# Substitutions in a minibinder against a phage gp6-like connector protein

The target is a phage gp6-like head-tail connector protein from Paenibacillaceae.

Target sequence: MAILTSNELIGFYAEFASWEPSRLGPVILRANVYVEGQVTVPDPVPLELKLAVAMVVKDMAQDRRLSSTKQGDYQETFSYVSNDPKVEGILNKYRKNRGQKLWMI

Starting binder sequence: SNPLSPSAQLVREMLEEILTDFLEGGGTLEQAEALIEYLLKEAANDPEITAALREAWEAVKEKFA

Here is the predicted structure of the unmutated complex.
């Protein structure tokens, strides 16, 4: 299931309470998918992963990176990559394939 | 000084940032305290994380008291 819910997000960043659900929902989904695609999520979900996703939502909602549209590139616009070292540090703790296969060094 | 583990230090920094933004944006200390209490309950079985939460809350209280 999702790492972070909209209610939890609003608990961290109350500014999102005023967002329309149709606007907020897709951003939360993208942030959850971004993290879920990189990590093995423990059960129950650790607080630190919830905080990491919340900060990704906040960063995605910041329109500086999302409002940058590359002209002339008609291929799929590639999505968000976090540059926050706090987020990356937490994700590394849970990252998929943590025990890398020996032949792939 | 009381060094947190590396991941607990990140949690401390993340929450301090979140609470600071909330309070600067017009949130109240009562609301911030309610969030901290909820998080302490959620993380009760993790002493490193609960230490990080308490340190973040103390830093924020000092800043906004």
């Amino acid at each position: 299931m999702a790492i972070l819910t909209s209610n939890e997000l609003i608990g961290f960043y109350a500014e999102f309470a005023s967002w329309e659900p149709s606007r907020l929902g897709p951003v939360i989904l993208r942030a959850n998918v971004y993290v879920e695609g990189q990590v093995t999520v423990p059960d129950p979900v650790p607080l630190e992963l919830k905080l990491a996703v919340a900060m990704v939502v906040k960063d995605m909602a910041q329109d500086r990176r999302l409002s940058s549209t590359k002209q002339g590139d008609y291929q799929e616009t590639f999505s968000y990559v976090s540059n926050d070292p706090k987020v990356e540090g937490i994700l590394n703790k849970y990252r998929k394939n943590r025990g890398q296969k020996l032949w792939m060094i | 000084s009381n060094p947190l583990s590396p991941s607990a230090q990140l949690v401390r920094e993340m929450l301090e940032e979140i609470l600071t933004d909330f309070l600067e944006g017009g949130g109240t200390l009562e609301q911030a305290e309610a969030l901290i209490e909820y998080l302490l309950k959620e993380a009760a079985n993790d002493p490193e994380i609960t230490a990080a939460l308490r340190e973040a809350w103390e830093a924020v209280k000092e800043k906004f008291a």

All structures and binding outcomes here are computed predictions about the interface, untested by experiment.

## F22N

In the starting design, our first reference, F22 on binder helix 1 rests against the target's A14. Replacing it with asparagine is predicted to strengthen binding.

N22 forms hydrogen bonds to the backbone of target F12 and A14. Exposed backbone probably suits a small amide better than a phenyl ring, which cannot make these bonds. This mutant becomes the reference.

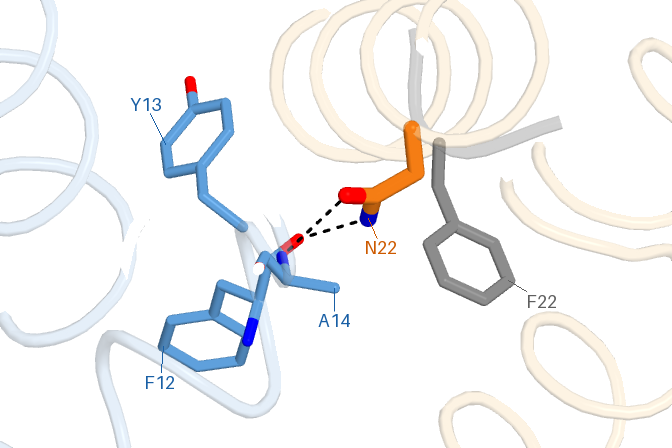
F22N beside target F12, Y13 and A14, with the old side chain in gray, the new one in orange and target residues in blue. Dashes in these pictures mark polar contacts in a single prediction; the description keeps to bonds found in a majority of the models.

## S7T/I18T/D21A

On helix 1, S7 grazes target E48, I90 and K93, I18 nestles against target F12, Y13 and M55, and D21 also meets Y13. Changing all three is expected to hurt.

T7 engages target E48 and hydrogen-bonds to K93, and A21 still reaches Y13, but T18 keeps only Y13. The smaller, more polar residue at 18 is a likely cause, since it withdraws from a hydrophobic patch, though its effect is not isolated. The reference stands.

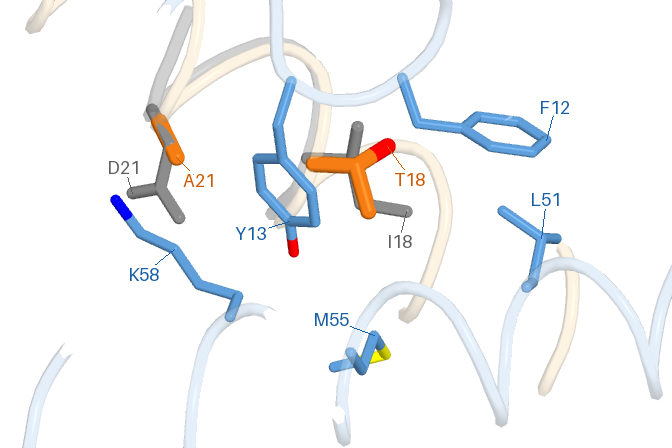
I18T and D21A with target F12, Y13, L51, M55 and K58.

## N22F/T50A

Binder N22 bonds to the backbone of target F12 and A14, while T50 on helix 3 has no lasting contact with the target. Predicted binding is reduced for this mutant, and it is dropped.

The restored F22 only brushes A14, and binder M14 regains a contact with target V87 that the starting design had. This mirrors the first mutant, suggesting that the lost hydrogen bonds matter, although T50A may contribute.

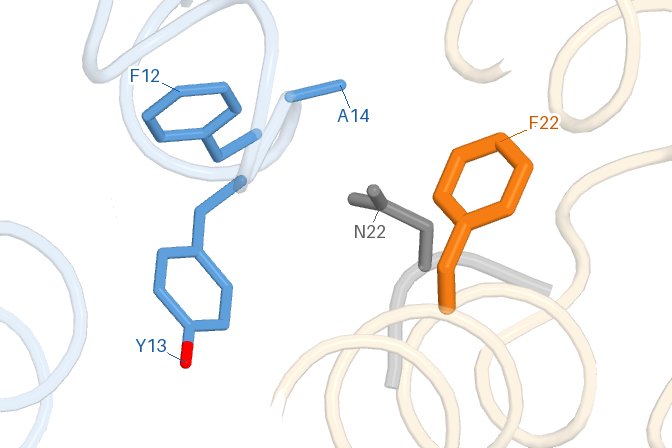
N22F next to target F12, Y13 and A14.

## D21F/L35Y

Binder D21 lies against target Y13, and L35 on helix 2 sits over target G11 and F12. With aromatic residues at both positions, the design is far less likely to bind, by the model.

F21 touches target Y13 and K58, and Y35 retains G11 and F12, so the contacts do not explain the drop. Tyrosine may be too bulky here, or an acid may be preferable near K58. Neither substitution is kept.

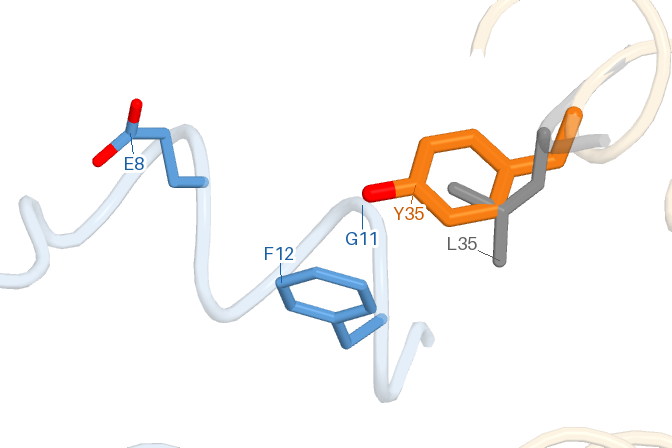
L35Y with target E8, G11 and F12.

## N45D

N45 lies in a binder loop and makes no sustained contact with the target. Aspartate here is predicted to be harmless, but brings no gain.

D45 also stays clear of the target, which probably leaves its charge with little to act on. The reference keeps N45.

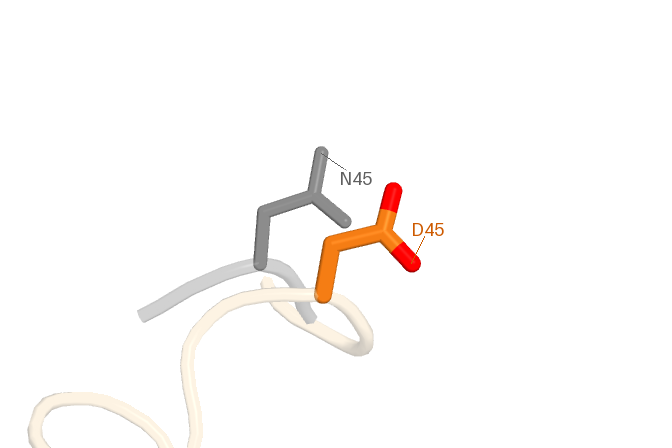
N45D, with no target residue near enough to be drawn.

## N22Y/L39D

Binder N22 supplies the backbone hydrogen bonds, and L39 on helix 2 leans on target F12 and L47. This pair of substitutions is predicted to weaken binding severely.

The mutant cannot be placed reliably on the target, so its contacts are unknown. Burying a charge against F12 and L47 would be costly, and tyrosine removes the amide at 22; either or both could be responsible. The mutant is discarded.

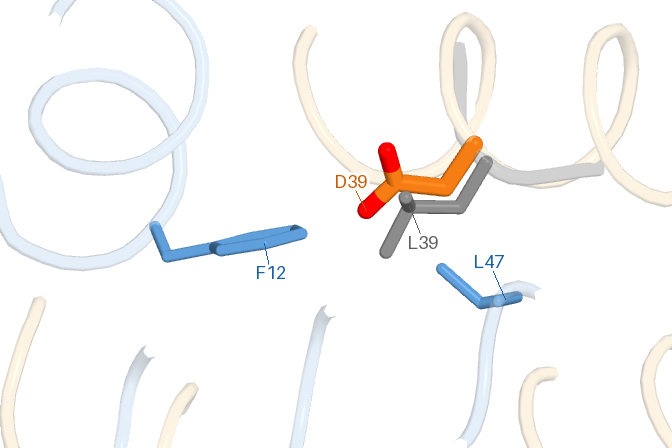
L39D near target F12 and L47, with the mutant laid onto the reference's pose.

## S7T/A52G

Binder S7 only skims target E48, I90 and K93, and A52 on helix 3 has no regular partner on the target. Predicted binding is improved, and both substitutions enter the reference.

T7 lies against target K93 and hydrogen-bonds to it, while G52 remains off the interface. Threonine keeps serine's hydroxyl and adds a methyl group, which may seat it better along the lysine, but A52G could share the credit. Binder N22 loses its bond to target A14, so that bond appears dispensable.

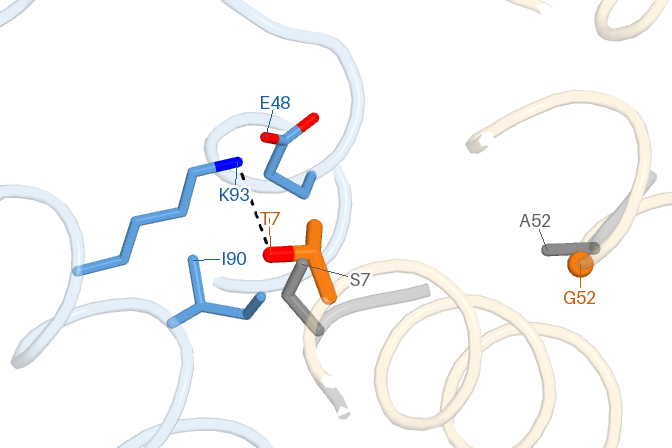
S7T and A52G, shown with target E48, I90 and K93.

## E17R/N22E

E17 on helix 1 touches target M55 and forms a salt bridge with K86, although the target's acidic D84 is also close. Binder N22 bonds to the backbone of target F12. The double substitution is predicted to be harmful.

R17 keeps M55 but loses the salt bridge. E22 meets target Y13 and bonds to the A14 backbone instead of F12, while bringing a negative charge near target E15. Both charge changes are plausible causes, and neither is carried forward.

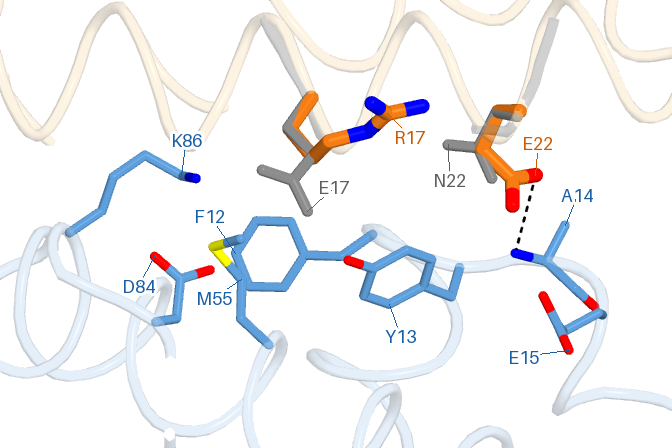
N22E and E17R with target F12, Y13, A14, E15, M55, D84 and K86.

## I36V/Y38S/W57F

I36 and Y38 on binder helix 2 and W57 on helix 3 have no persistent target contacts. Making all three smaller is expected to help, and this mutant becomes the reference.

The new residues do not engage the target either. Elsewhere, binder V11 gains a contact with target L51, and binder D21 settles against target Y13, though close to the like charge of E15. The helices may have shifted subtly, but that is an inference, and no single substitution can be credited.

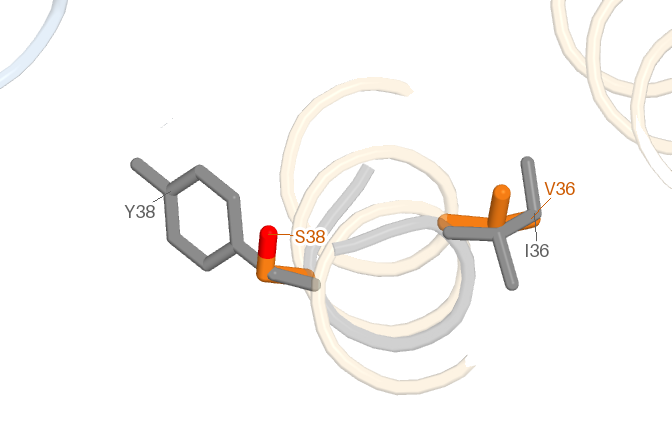
Y38S and I36V, with no target residue close enough to show.

## E13D/G27A/K41Q

E13 on binder helix 1 rests against target K86, whereas G27 in a loop and K41 on helix 2 lie outside the interface. Predicted binding is essentially unchanged.

D13 still reaches K86, and A27 and Q41 pick up no stable contacts. A shorter acid seems adequate at 13, but the reference stays as it is.

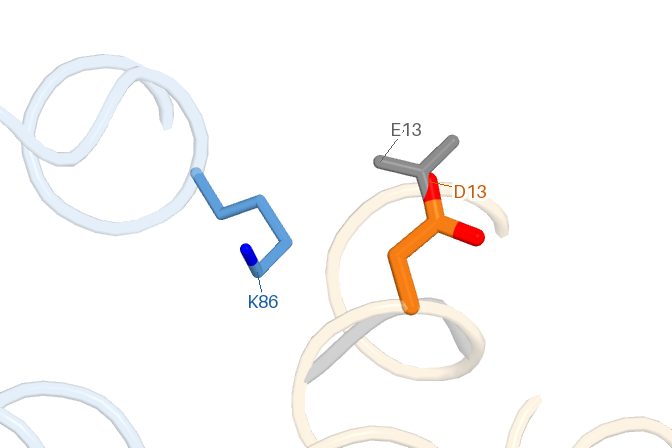
E13D beside target K86.

## E13T/I49T

Binder E13 contacts target K86, and I49 on helix 3 lightly touches target L47 and E48. Threonine at both positions is expected to hurt badly.

T13 hardly reaches K86, T49 rests on L47, and binder T7 loses a contact with target E48. Removing the acid beside K86 may be costly, as may placing a polar group against L47. This mutant cannot separate the two and is set aside.

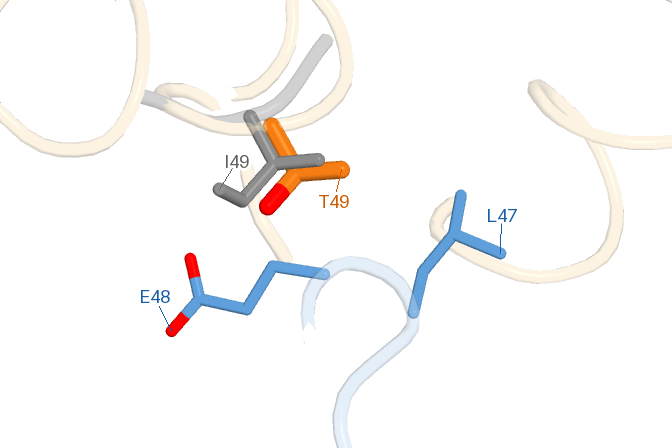
I49T with target L47 and E48.

## E17M/I18G

Binder E17 meets target M55 and pairs with K86, while I18 covers target F12, Y13 and M55. By the model, this mutant is much less likely to bind, and it is not kept.

No dependable bound arrangement emerges. Methionine cannot form the salt bridge, and glycine both removes a hydrophobic side chain and tends to destabilize helices. Together they probably undermine the middle of the interface.

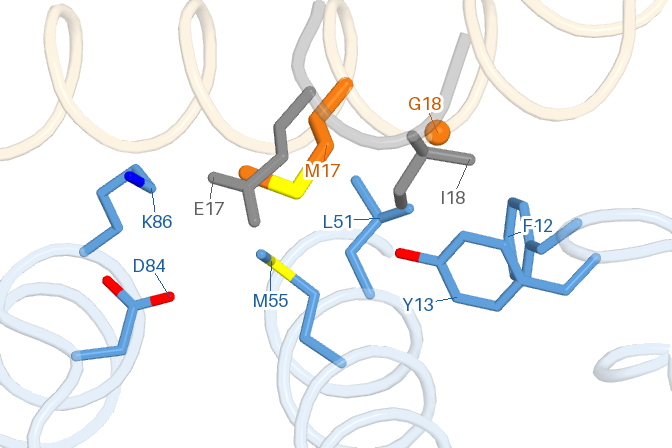
E17M and I18G with target F12, Y13, L51, M55, D84 and K86.

## V11I/E13D/E42L

On helix 1, V11 fits against target E48 and L51, and E13 against K86. On helix 2, E42 forms a salt bridge with target K50, near the target's acidic E8. Predicted binding is sharply reduced for this mutant.

I11 and D13 keep the same partners, but L42 loses hold of the target. Since E13D was tolerated earlier, suspicion falls on the lost K50 salt bridge, or on crowding by the larger I11. The reference is retained.

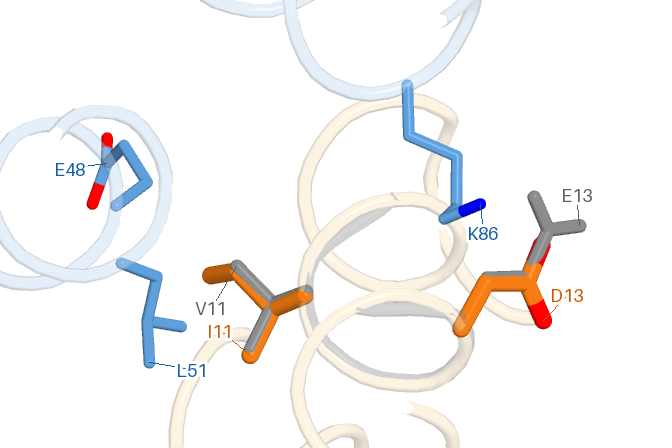
V11I and E13D alongside target E48, L51 and K86.

## N45D on the current reference

Binder loop residue N45 still has no steady partner on the target. Substituting aspartate again leaves predicted binding about the same.

D45 makes no lasting contact, so the intervening substitutions seem not to have given this position a role. It is not adopted.

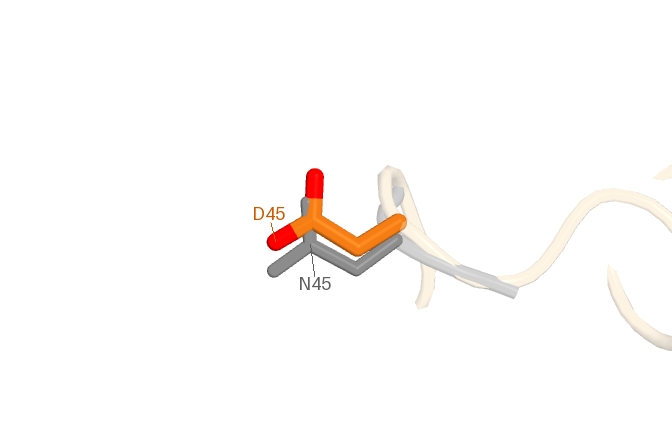
N45D, with no target residue within drawing range.

## E13D/E17D/K61R

Binder E13 and E17 both meet target K86, with E17 also touching M55, while K61 on helix 3 is off the interface. These charge-preserving substitutions are predicted to be harmless, without improving on the reference.

D13 keeps K86, and D17 keeps M55 and the salt bridge, still near target D84. R61 finds no partner, and binder V11 loses target L51. Retaining the charges appears to be enough, but none of the three is kept.

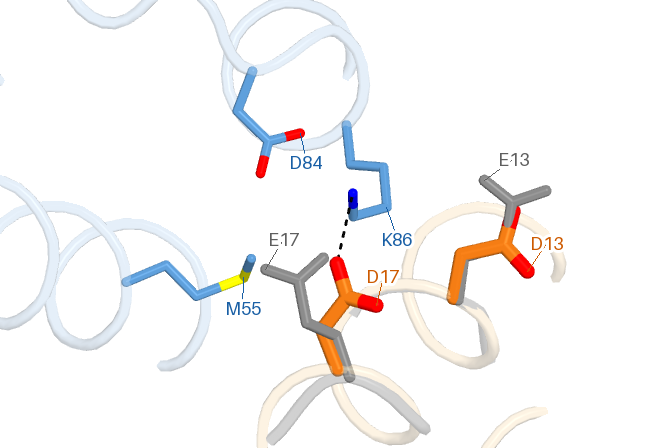
E17D and E13D with target M55, D84 and K86.

## E17D

This mutant shortens only binder E17, the neighbor of target M55, D84 and K86. It is expected neither to help nor to hurt.

D17 reproduces the contacts of glutamate, including the K86 salt bridge, suggesting that charge matters more than length here. E17 stays in the reference.

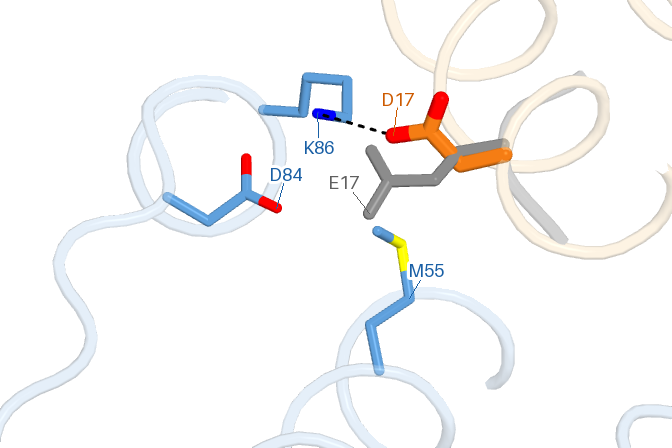
E17D near target M55, D84 and K86.

## E13D

Binder E13, which lies against target K86, is now shortened by itself. Predicted binding is effectively unchanged, so the reference remains.

D13 maintains the contact. This supports the inference that the large loss with V11I/E13D/E42L came from one or both of the other substitutions.

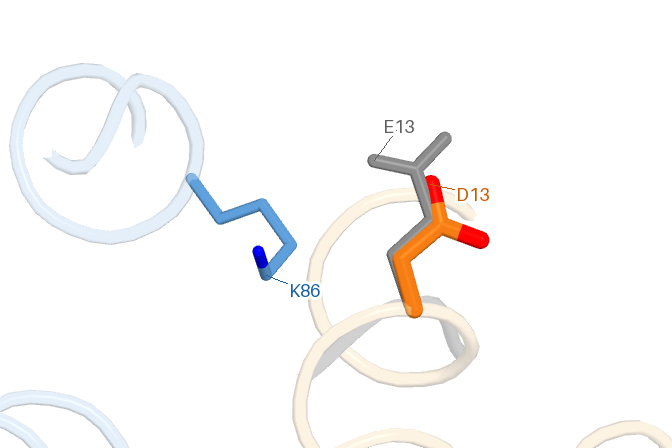
E13D with target K86.

## What the predictions favor for this target

The best design carries S7T/F22N/I36V/Y38S/A52G/W57F. It has a confidently modelled interface and is predicted to be far more likely to bind than the starting design.

Final binder sequence: SNPLSPTAQLVREMLEEILTDNLEGGGTLEQAEALVESLLKEAANDPEITAGLREAFEAVKEKFA

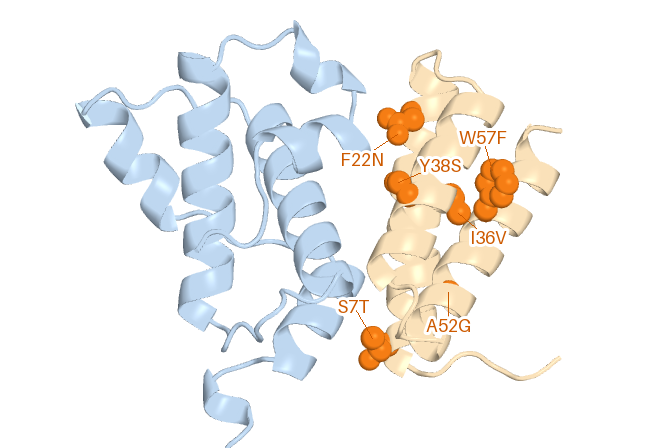
The final complex, with the target in pale blue, the binder in pale orange and side chains that differ from the start as orange spheres.

The predictions favor a hydrophobic center, carried mainly by binder helix 1. L10 meets target K86, G89 and I90; V11 meets E48 and L51; M14 meets L51, A52, M55, K86 and I90; and I18 meets F12, Y13 and M55. From the other helices, binder L35, L39 and L53 together cover target F12 and L47. Binder L10, M14 and L53 were never varied, so their importance is inferred from contacts alone.

Around this center, the model favors matched polar groups. The clearest case is asparagine at binder position 22, bonding to the backbone of target F12. Threonine at 7 appears to suit target K93, and either acid serves at 13 and 17 beside target K86. Binder D21 and E42 form salt bridges with target K58 and K50, respectively. Smaller residues at 36, 38 and 57 are favored as a group, even without direct contact.

The predictions argue against small or polar residues at binder position 18, a charge at 39, aromatics at 21, 22 or 35, and removing the acids at 13, 17 or 42. Isoleucine at 11, glutamate at 22 and threonine at 49 also warrant caution. Apart from phenylalanine at 22, these warnings come from mutants with several substitutions, so the share of each remains uncertain.